# Nanobody mutations against a putative bacterial zinc protease domain

The target is a bacterial protein annotated as containing a putative ATP-dependent zinc protease domain.

Target sequence: MSWRLLLLLSILLGSSQAQAVPNSPSPCQEKIIIQAVEPVVLLGKPQVKILARIDTGATLSSIDADLAQRLGFKTPIRQTTVRNAHGISHRQVVKIPFLIKGLKREAEFTLAERSQLDYEVLLGRTSLKGFLVDPGSVSQP

Starting nanobody: QVQLQESGGGLVQPGGSLRLSCAASGSTSGISIMGWYRQPPGKQREWVATISYGLFARYADSVKGRFAISRDNAKNTVYLQMNDLKPEDTAVYYCNAKRLGRESWGQGTQVTVSS

Co-folded model of the target and the binder:
């Protein structure tokens, strides 16, 4: 009569708890998603909200040289070489503080001629650390 | 796809003023650069002015000090205030918007400066 109760207790211990921590954070849940175009506040003099192109195919960020000058980003910290299908160009590099998704960042930007392009500012991989990029969408400004 | 609608063209005497407007509709999110180009009679289309989302304006030398570009981002509308108009400003004026590697053009509005 007594040992049938012991078999039922062993079944209850075996089953339920190993699998589901379904709300455990993953590294992806801790990262903010940014899209193909993002509003950015350049923290110059004056401060300005612009629309930046997000480009995971570029290493360095770039900014229109005249825009950078107008905002007071005038002091180059180094020069770099950019190689592409059209040849080699030498570009000055400036540091620019900015806000994206309410987060303050500072990154290196190459100065480029962008006045005839669709975006005056391009954010490359060095400015995108800690974000997930959804390349097919455009954020609302 | 971005659709652009210009208005405000017309006939004006030399020294007069006109204000052009261009409203963008359709897929307007991500329009960073808007501007105005013109095509004088018998000539190629030429750049007049551009303005960024951040309201940084650029002008062709021929219009600096006489024309003022402005933008209302909430309305997706760009304006061109044209003052001290000259006969050489006679052209069809076109609105332009740049978005994600594409350009969109309006159909144009005629500006005629004649005595």
């Amino acid at each position: 009569m007594s040992w049938r109760l012991l078999l039922l207790l062993s079944i209850l211990l075996g089953s339920s708890q190993a699998q589901a921590v379904p709300n455990s954070p993953s590294p992806c849940q801790e990262k903010i998603i940014i899209q193909a175009v993002e509003p950015v506040v350049l923290l110059g003099k004056p401060q300005v909200k612009i629309l930046a192109r997000i480009d995971t195919g570029a290493t360095l960020s770039s900014i229109d040289a005249d825009l950078a000058q107008r905002l007071g980003f005038k002091t180059p910290i180094r020069q770099t070489t950019v190689r592409n299908a059209h040849g080699i160009s030498h570009r000055q590099v400036v540091k620019i503080p900015f806000l994206i998704k309410g987060l303050k960042r500072e990154a290196e930007f190459t100065l480029a001629e962008r006045s005839q392009l669709d975006y005056e500012v391009l954010l490359g991989r060095t400015s995108l650390k800690g974000f997930l990029v959804d390349p097919g969408s455009v954020s609302q400004p | 796809q971005v659709q652009l609608q210009e208005s405000g063209g017309g006939l004006v005497q030399p020294g007069g003023s006109l204000r052009l407007s261009c409203a963008a509709s359709g897929s307007t999110s991500g329009i960073s650069i808007m501007g105005w180009y013109r095509q004088p009679p018998g000539k190629q289309r030429e750049w007049v002015a551009t303005i960024s989302y951040g309201l940084f304006a650029r002008y062709a030398d021929s219009v600096k000090g006489r024309f003022a570009i402005s933008r209302d981002n909430a309305k997706n509308t760009v304006y061109l205030q044209m003052n001290d108009l000259k006969p050489e400003d006679t052209a069809v004026y076109y609105c332009n918007a740049k978005r994600l590697g594409r350009e969109s053009w309006g159909q144009g509005t005629q500006v005629t400066v004649s005595s």

The target site includes a hydrophobic patch (Val48, Leu67, Leu71) beside Arg70, the Lys49–Leu51 strand, and an acidic loop from Glu113 to Glu120. Nanobody residues are numbered sequentially.

All structures and effects described here come from a prediction model, and real binding may differ. Each design is built on and compared with the template, the best sequence so far.

## 1. p.Gly30Pro

Nanobody Gly30, in CDR1, hydrogen-bonds through its backbone to target Tyr119. With proline, predicted binding is weaker. The ring rests against target Leu51, but the bond disappears, plausibly because proline restricts the backbone and has no amide hydrogen.

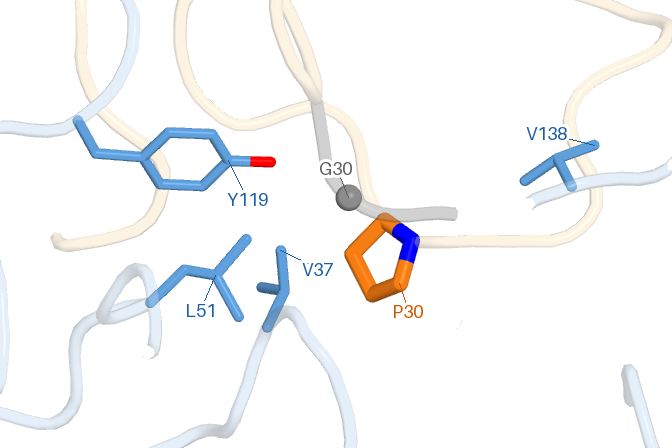
p.Gly30Pro (old residue gray, new orange) with target Val37, Leu51, Tyr119 and Val138 (blue). Here and below, any dashes link polar atoms that lie close in one sampled model; some don't hold up in repeat predictions, and the text doesn't count them.

## 2. p.Ser29Tyr

Ser29 in CDR1 hydrogen-bonds to target Gln140. The mutation is expected to hurt. Tyrosine bonds to the backbone of target Val37 instead, and nanobody Tyr53 leaves target Pro141, suggesting that the ring disturbs this edge of the interface.

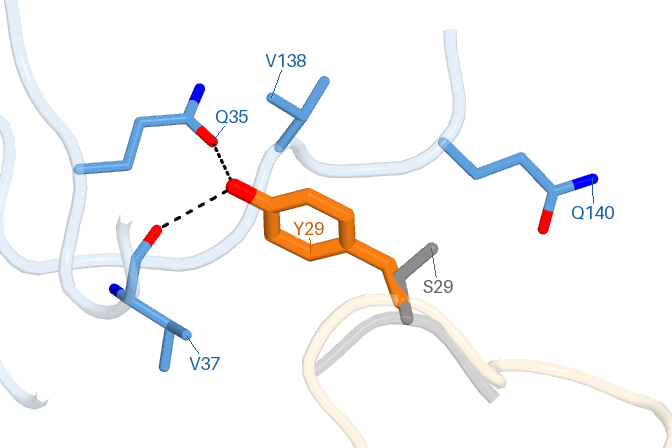
p.Ser29Tyr with target Gln35, Val37, Val138 and Gln140.

## 3. p.Ser32Asn

CDR1 residue Ser32 lies against target Tyr119. Asparagine leaves predicted binding about the same, so the template stands. It keeps that contact, reaches target Leu51 and hydrogen-bonds to the target's Asp118 backbone, but these additions bring no evident advantage.

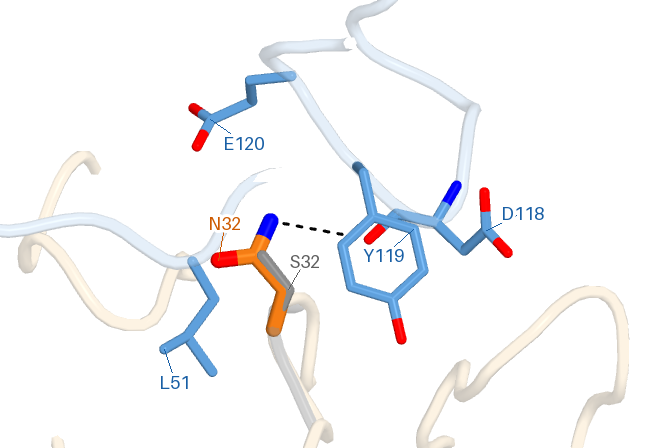
p.Ser32Asn with target Leu51, Asp118, Tyr119 and Glu120.

## 4. p.Ser29Thr and p.Phe56Val

Nanobody Ser29 bonds to target Gln140, while Phe56 in CDR2 covers target Val48, Leu67, Arg70 and Leu71. Predicted binding is weaker for the pair. Threonine finds no stable partner, and valine reaches only Arg70. Uncovering the hydrophobic patch is a likely cost, although either mutation could contribute.

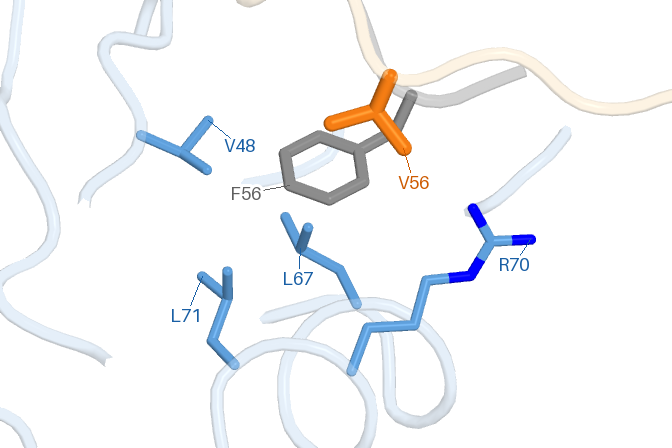
p.Phe56Val with target Val48, Leu67, Arg70 and Leu71.

## 5. p.Ile31Val and p.Tyr53Ser

Ile31 in CDR1 grazes target Leu51, and Tyr53 in CDR2 spreads across target Lys49, Ile50, Leu51 and Pro141. Together, the mutations are expected to hurt. Valine still only brushes Leu51, while serine contacts that residue alone and bonds to its backbone. The hydrogen bond may not repay the lost aromatic surface, but the two effects are not separated.

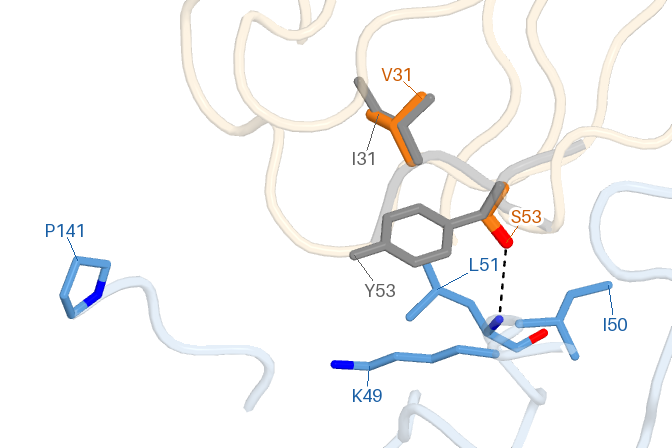
p.Tyr53Ser and p.Ile31Val with target Lys49, Ile50, Leu51 and Pro141.

## 6. p.Ile33Pro and p.Gly54Lys

Ile33 in CDR1 contacts target Asp118 and Glu120, and Gly54 in CDR2 skims target Val48, Lys49 and Ile50. Predicted binding is much weaker. The model cannot place this nanobody reliably, so contacts offer no explanation. Proline could distort CDR1, or lysine could crowd the strand.

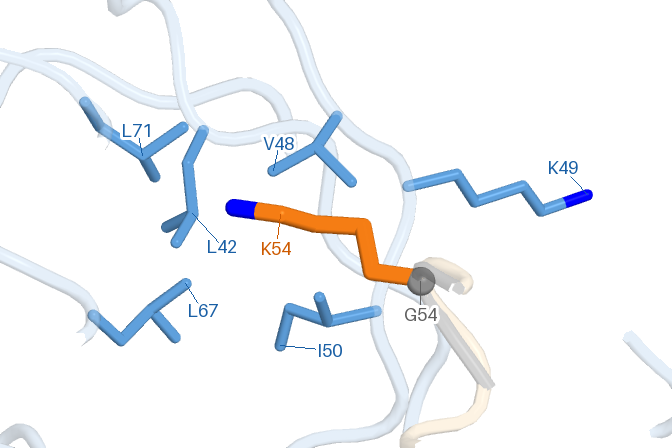
p.Gly54Lys, laid onto the template's pose, with target Leu42, Val48, Lys49, Ile50, Leu67 and Leu71.

## 7. p.Ser52Tyr

Ser52 in CDR2 hydrogen-bonds to target Glu120. Tyrosine is expected to hurt considerably. It lies against Glu120 and bonds to the backbone of target Ser115, while nanobody Ile33 loses its Glu120 contact. The ring is probably too bulky to sit beside this loop without displacing its neighbors.

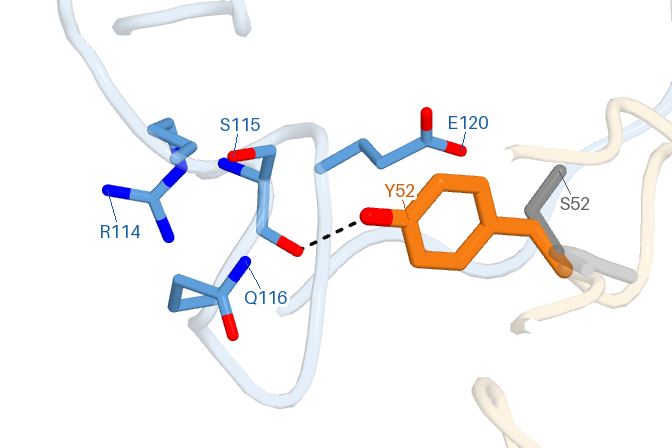
p.Ser52Tyr with target Arg114, Ser115, Gln116 and Glu120.

## 8. p.Gly54Tyr

Nanobody Gly54 makes only glancing contact with target Val48–Ile50. Tyrosine here gives weaker predicted binding. It touches target Pro39, Lys49, Ile50, Leu51 and Pro141, but nanobody Ser52 loses its bond to target Glu120, and Tyr53 leaves target Lys49. The new surface seems to come at the expense of the existing CDR2 fit.

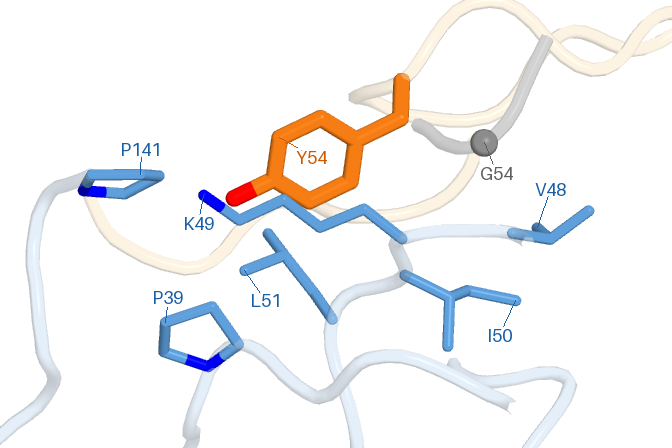
p.Gly54Tyr with target Pro39, Val48, Lys49, Ile50, Leu51 and Pro141.

## 9. p.Ser32Asp

Nanobody Ser32 rests on target Tyr119. With aspartate, predicted binding is stronger, and this design becomes the template. Asp32 retains the contact and hydrogen-bonds to the backbone of target Glu120, while nanobody Ser29 gains contact with target Val138. These gains may outweigh repulsion from Glu120 and the loss of nanobody Lys98's bond to target Gln116.

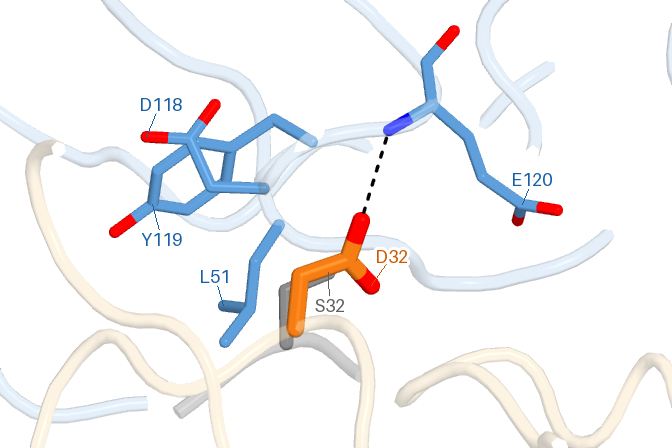
p.Ser32Asp with target Leu51, Asp118, Tyr119 and Glu120.

## 10. p.Asp32Val

The template's Asp32 touches target Tyr119 and bonds to the target's Glu120 backbone. Valine is expected to hurt substantially. It contacts target Leu51 and Tyr119 but cannot make aspartate's hydrogen bond, and nanobody Gly30 also loses its bond to Tyr119. A branched hydrophobic side chain may push CDR1 out of alignment.

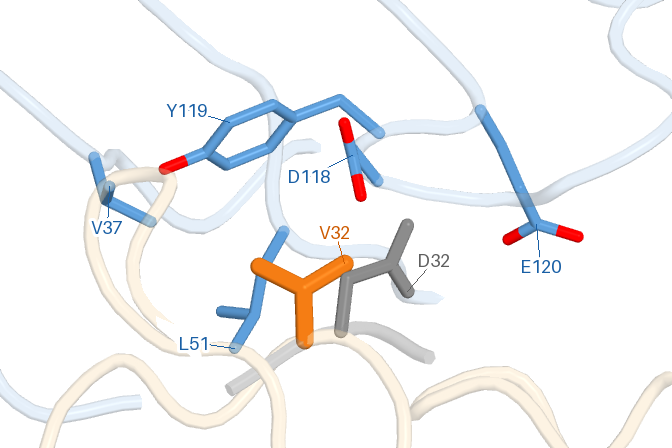
p.Asp32Val with target Val37, Leu51, Asp118, Tyr119 and Glu120.

## 11. p.Ile33Leu and p.Gly54His

Nanobody Ile33 sits against target Asp118 and Glu120, and Gly54 borders target Val48–Ile50. Predicted binding is far weaker with both mutations. No dependable complex emerges to show why. Histidine might disrupt CDR2, as tyrosine appears to, but leucine's different shape could also matter.

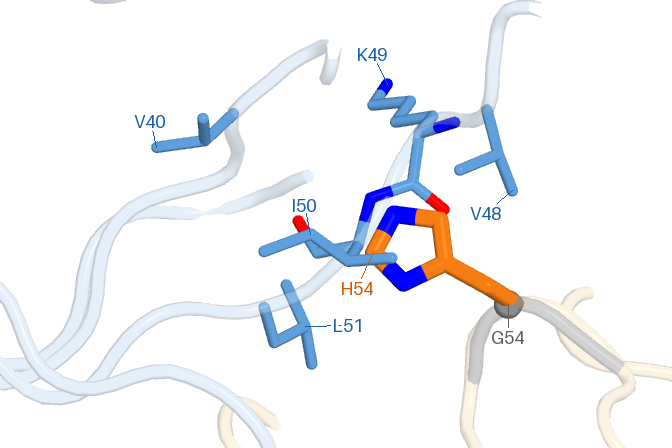
p.Gly54His, laid onto the template's pose, with target Val40, Val48, Lys49, Ile50 and Leu51.

## 12. p.Asp32Tyr and p.Ser52His

Nanobody Asp32 and Ser52 both hydrogen-bond to target Glu120, and Asp32 also touches target Tyr119. This combination is expected to hurt severely. The binding geometry is too uncertain to interpret, though either ring, or both, could crowd the acidic loop.

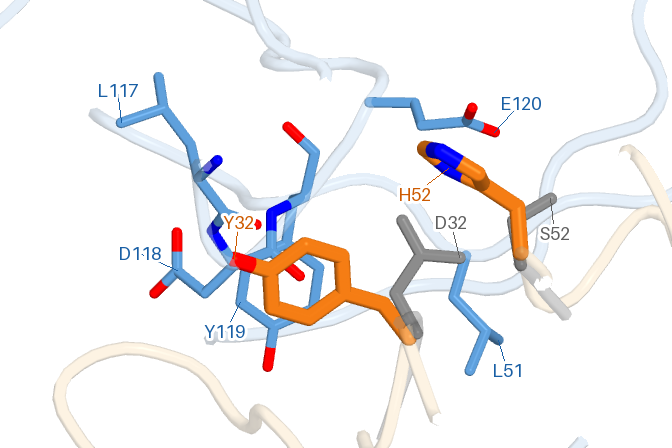
p.Asp32Tyr and p.Ser52His, laid onto the template's pose, with target Leu51, Leu117, Asp118, Tyr119 and Glu120.

## 13. p.Gly54Leu

Nanobody Gly54 lightly touches the target's Val48–Ile50 stretch. Leucine makes predicted binding much weaker. It settles against target Val48 and Ile50, while nanobody Tyr53 loses target Lys49 and Ile50, and Phe56 loses Val48. Although nanobody Ile33 gains contacts on the acidic loop, a side chain at position 54 again appears to compete with neighboring aromatics.

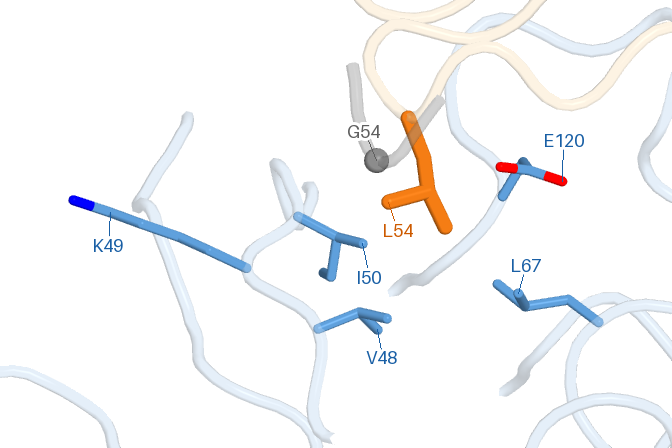
p.Gly54Leu with target Val48, Lys49, Ile50, Leu67 and Glu120.

## 14. p.Phe56Ile

Nanobody Phe56 spans target Val48, Leu67, Arg70 and Leu71. Isoleucine is expected to hurt greatly. It keeps Leu67 and Arg70 but misses the other two. As with valine, hydrophobicity alone seems insufficient, and the patch probably needs the reach of a broad ring.

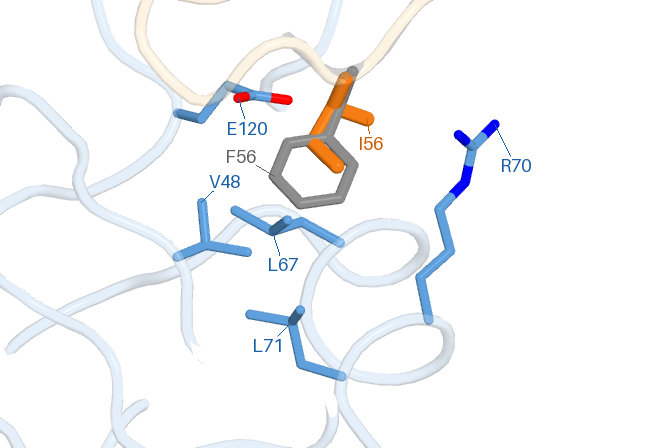
p.Phe56Ile with target Val48, Leu67, Arg70, Leu71 and Glu120.

## 15. p.Asp32Gly and p.Ser52Gly

Nanobody Asp32 contacts target Tyr119, and both it and Ser52 hydrogen-bond to target Glu120. Predicted binding is stronger, making the double mutant the template. The glycines scarcely touch the target, but nanobody Ile33 gains contacts with target Ser115 and Tyr119, plus a backbone-to-backbone hydrogen bond with Asp118. Removing the side chains may let the loops meet more closely, and it removes a negative charge near Glu120. Neither mutation can be credited alone.

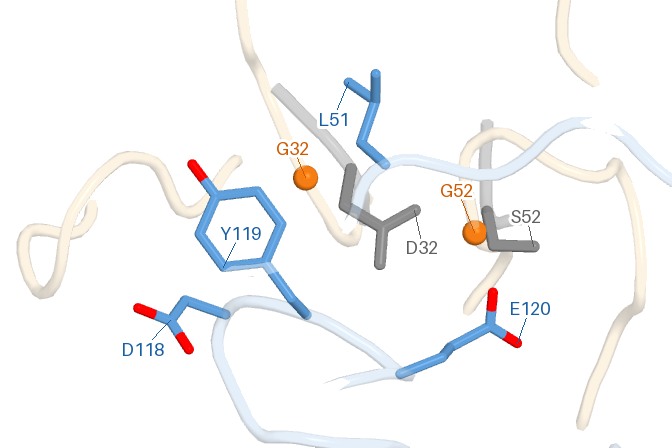
p.Asp32Gly and p.Ser52Gly with target Leu51, Asp118, Tyr119 and Glu120.

## 16. p.Gly32Ile

The template's Gly32 just brushes target Asp118 and Tyr119. With isoleucine, predicted binding is far weaker. The side chain meets target Val37 and Tyr119, but the backbone bonds from nanobody Gly30 to Tyr119 and from Ile33 to target Asp118 disappear. Like valine, it seems to trade backbone pairing for hydrophobic contact.

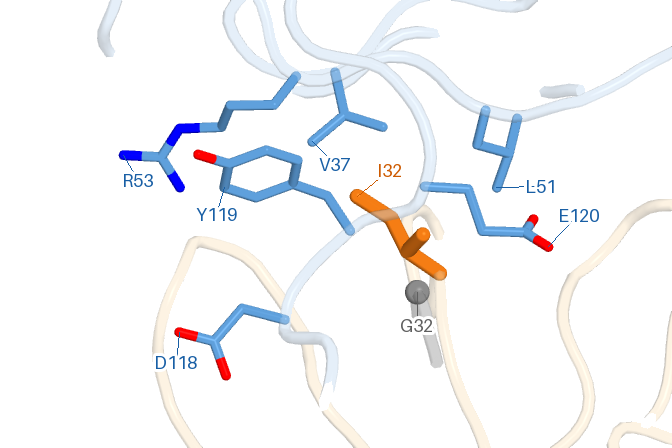
p.Gly32Ile with target Val37, Leu51, Arg53, Asp118, Tyr119 and Glu120.

## Final design and target preferences

Design 15 is the best overall, carrying p.Ser32Gly and p.Ser52Gly relative to the start. Its predicted binding is much stronger than the starting nanobody's, and its interface is modelled with confidence.

Final sequence: QVQLQESGGGLVQPGGSLRLSCAASGSTSGIGIMGWYRQPPGKQREWVATIGYGLFARYADSVKGRFAISRDNAKNTVYLQMNDLKPEDTAVYYCNAKRLGRESWGQGTQVTVSS

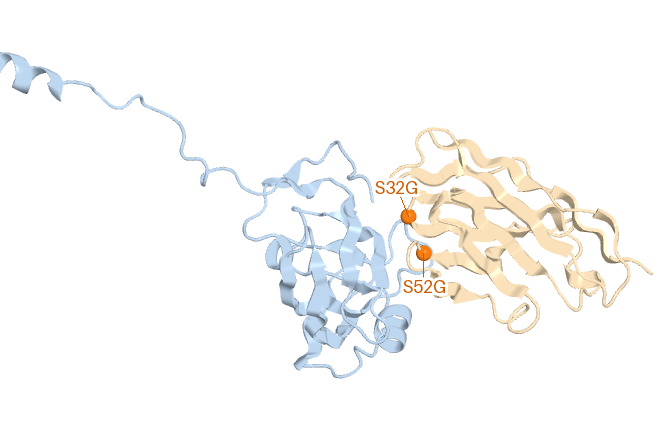
The final complex, with the target pale blue, the nanobody pale orange and the mutated positions as orange spheres.

The predictions favor close backbone pairing with the target's acidic loop: nanobody Gly30 and Leu100 bond to Tyr119, and Ile33 and Gly101 to Asp118. Nanobody positions 32 and 52 do best as a pair of glycines, although small polar residues also fit.

Across the rest of the site, the predictions favor aromatic coverage, with nanobody Phe56 on the hydrophobic patch and, less certainly, Tyr53 on the Lys49–Leu51 strand. Glycine at position 54 appears to leave room for both. Nanobody Arg58 forms salt bridges with target Asp64 and Glu113, and framework Tyr37 and Trp47 meet target Gln116, but these positions are untested.

The changes to avoid in the nanobody, according to the predictions, are tyrosine at 29, proline at 30, branched hydrophobic residues at 32, a ring at 52, bulky side chains at 54 and smaller aliphatic residues at 56. Extra contacts are repeatedly expected to hurt when they displace backbone bonds or aromatic packing.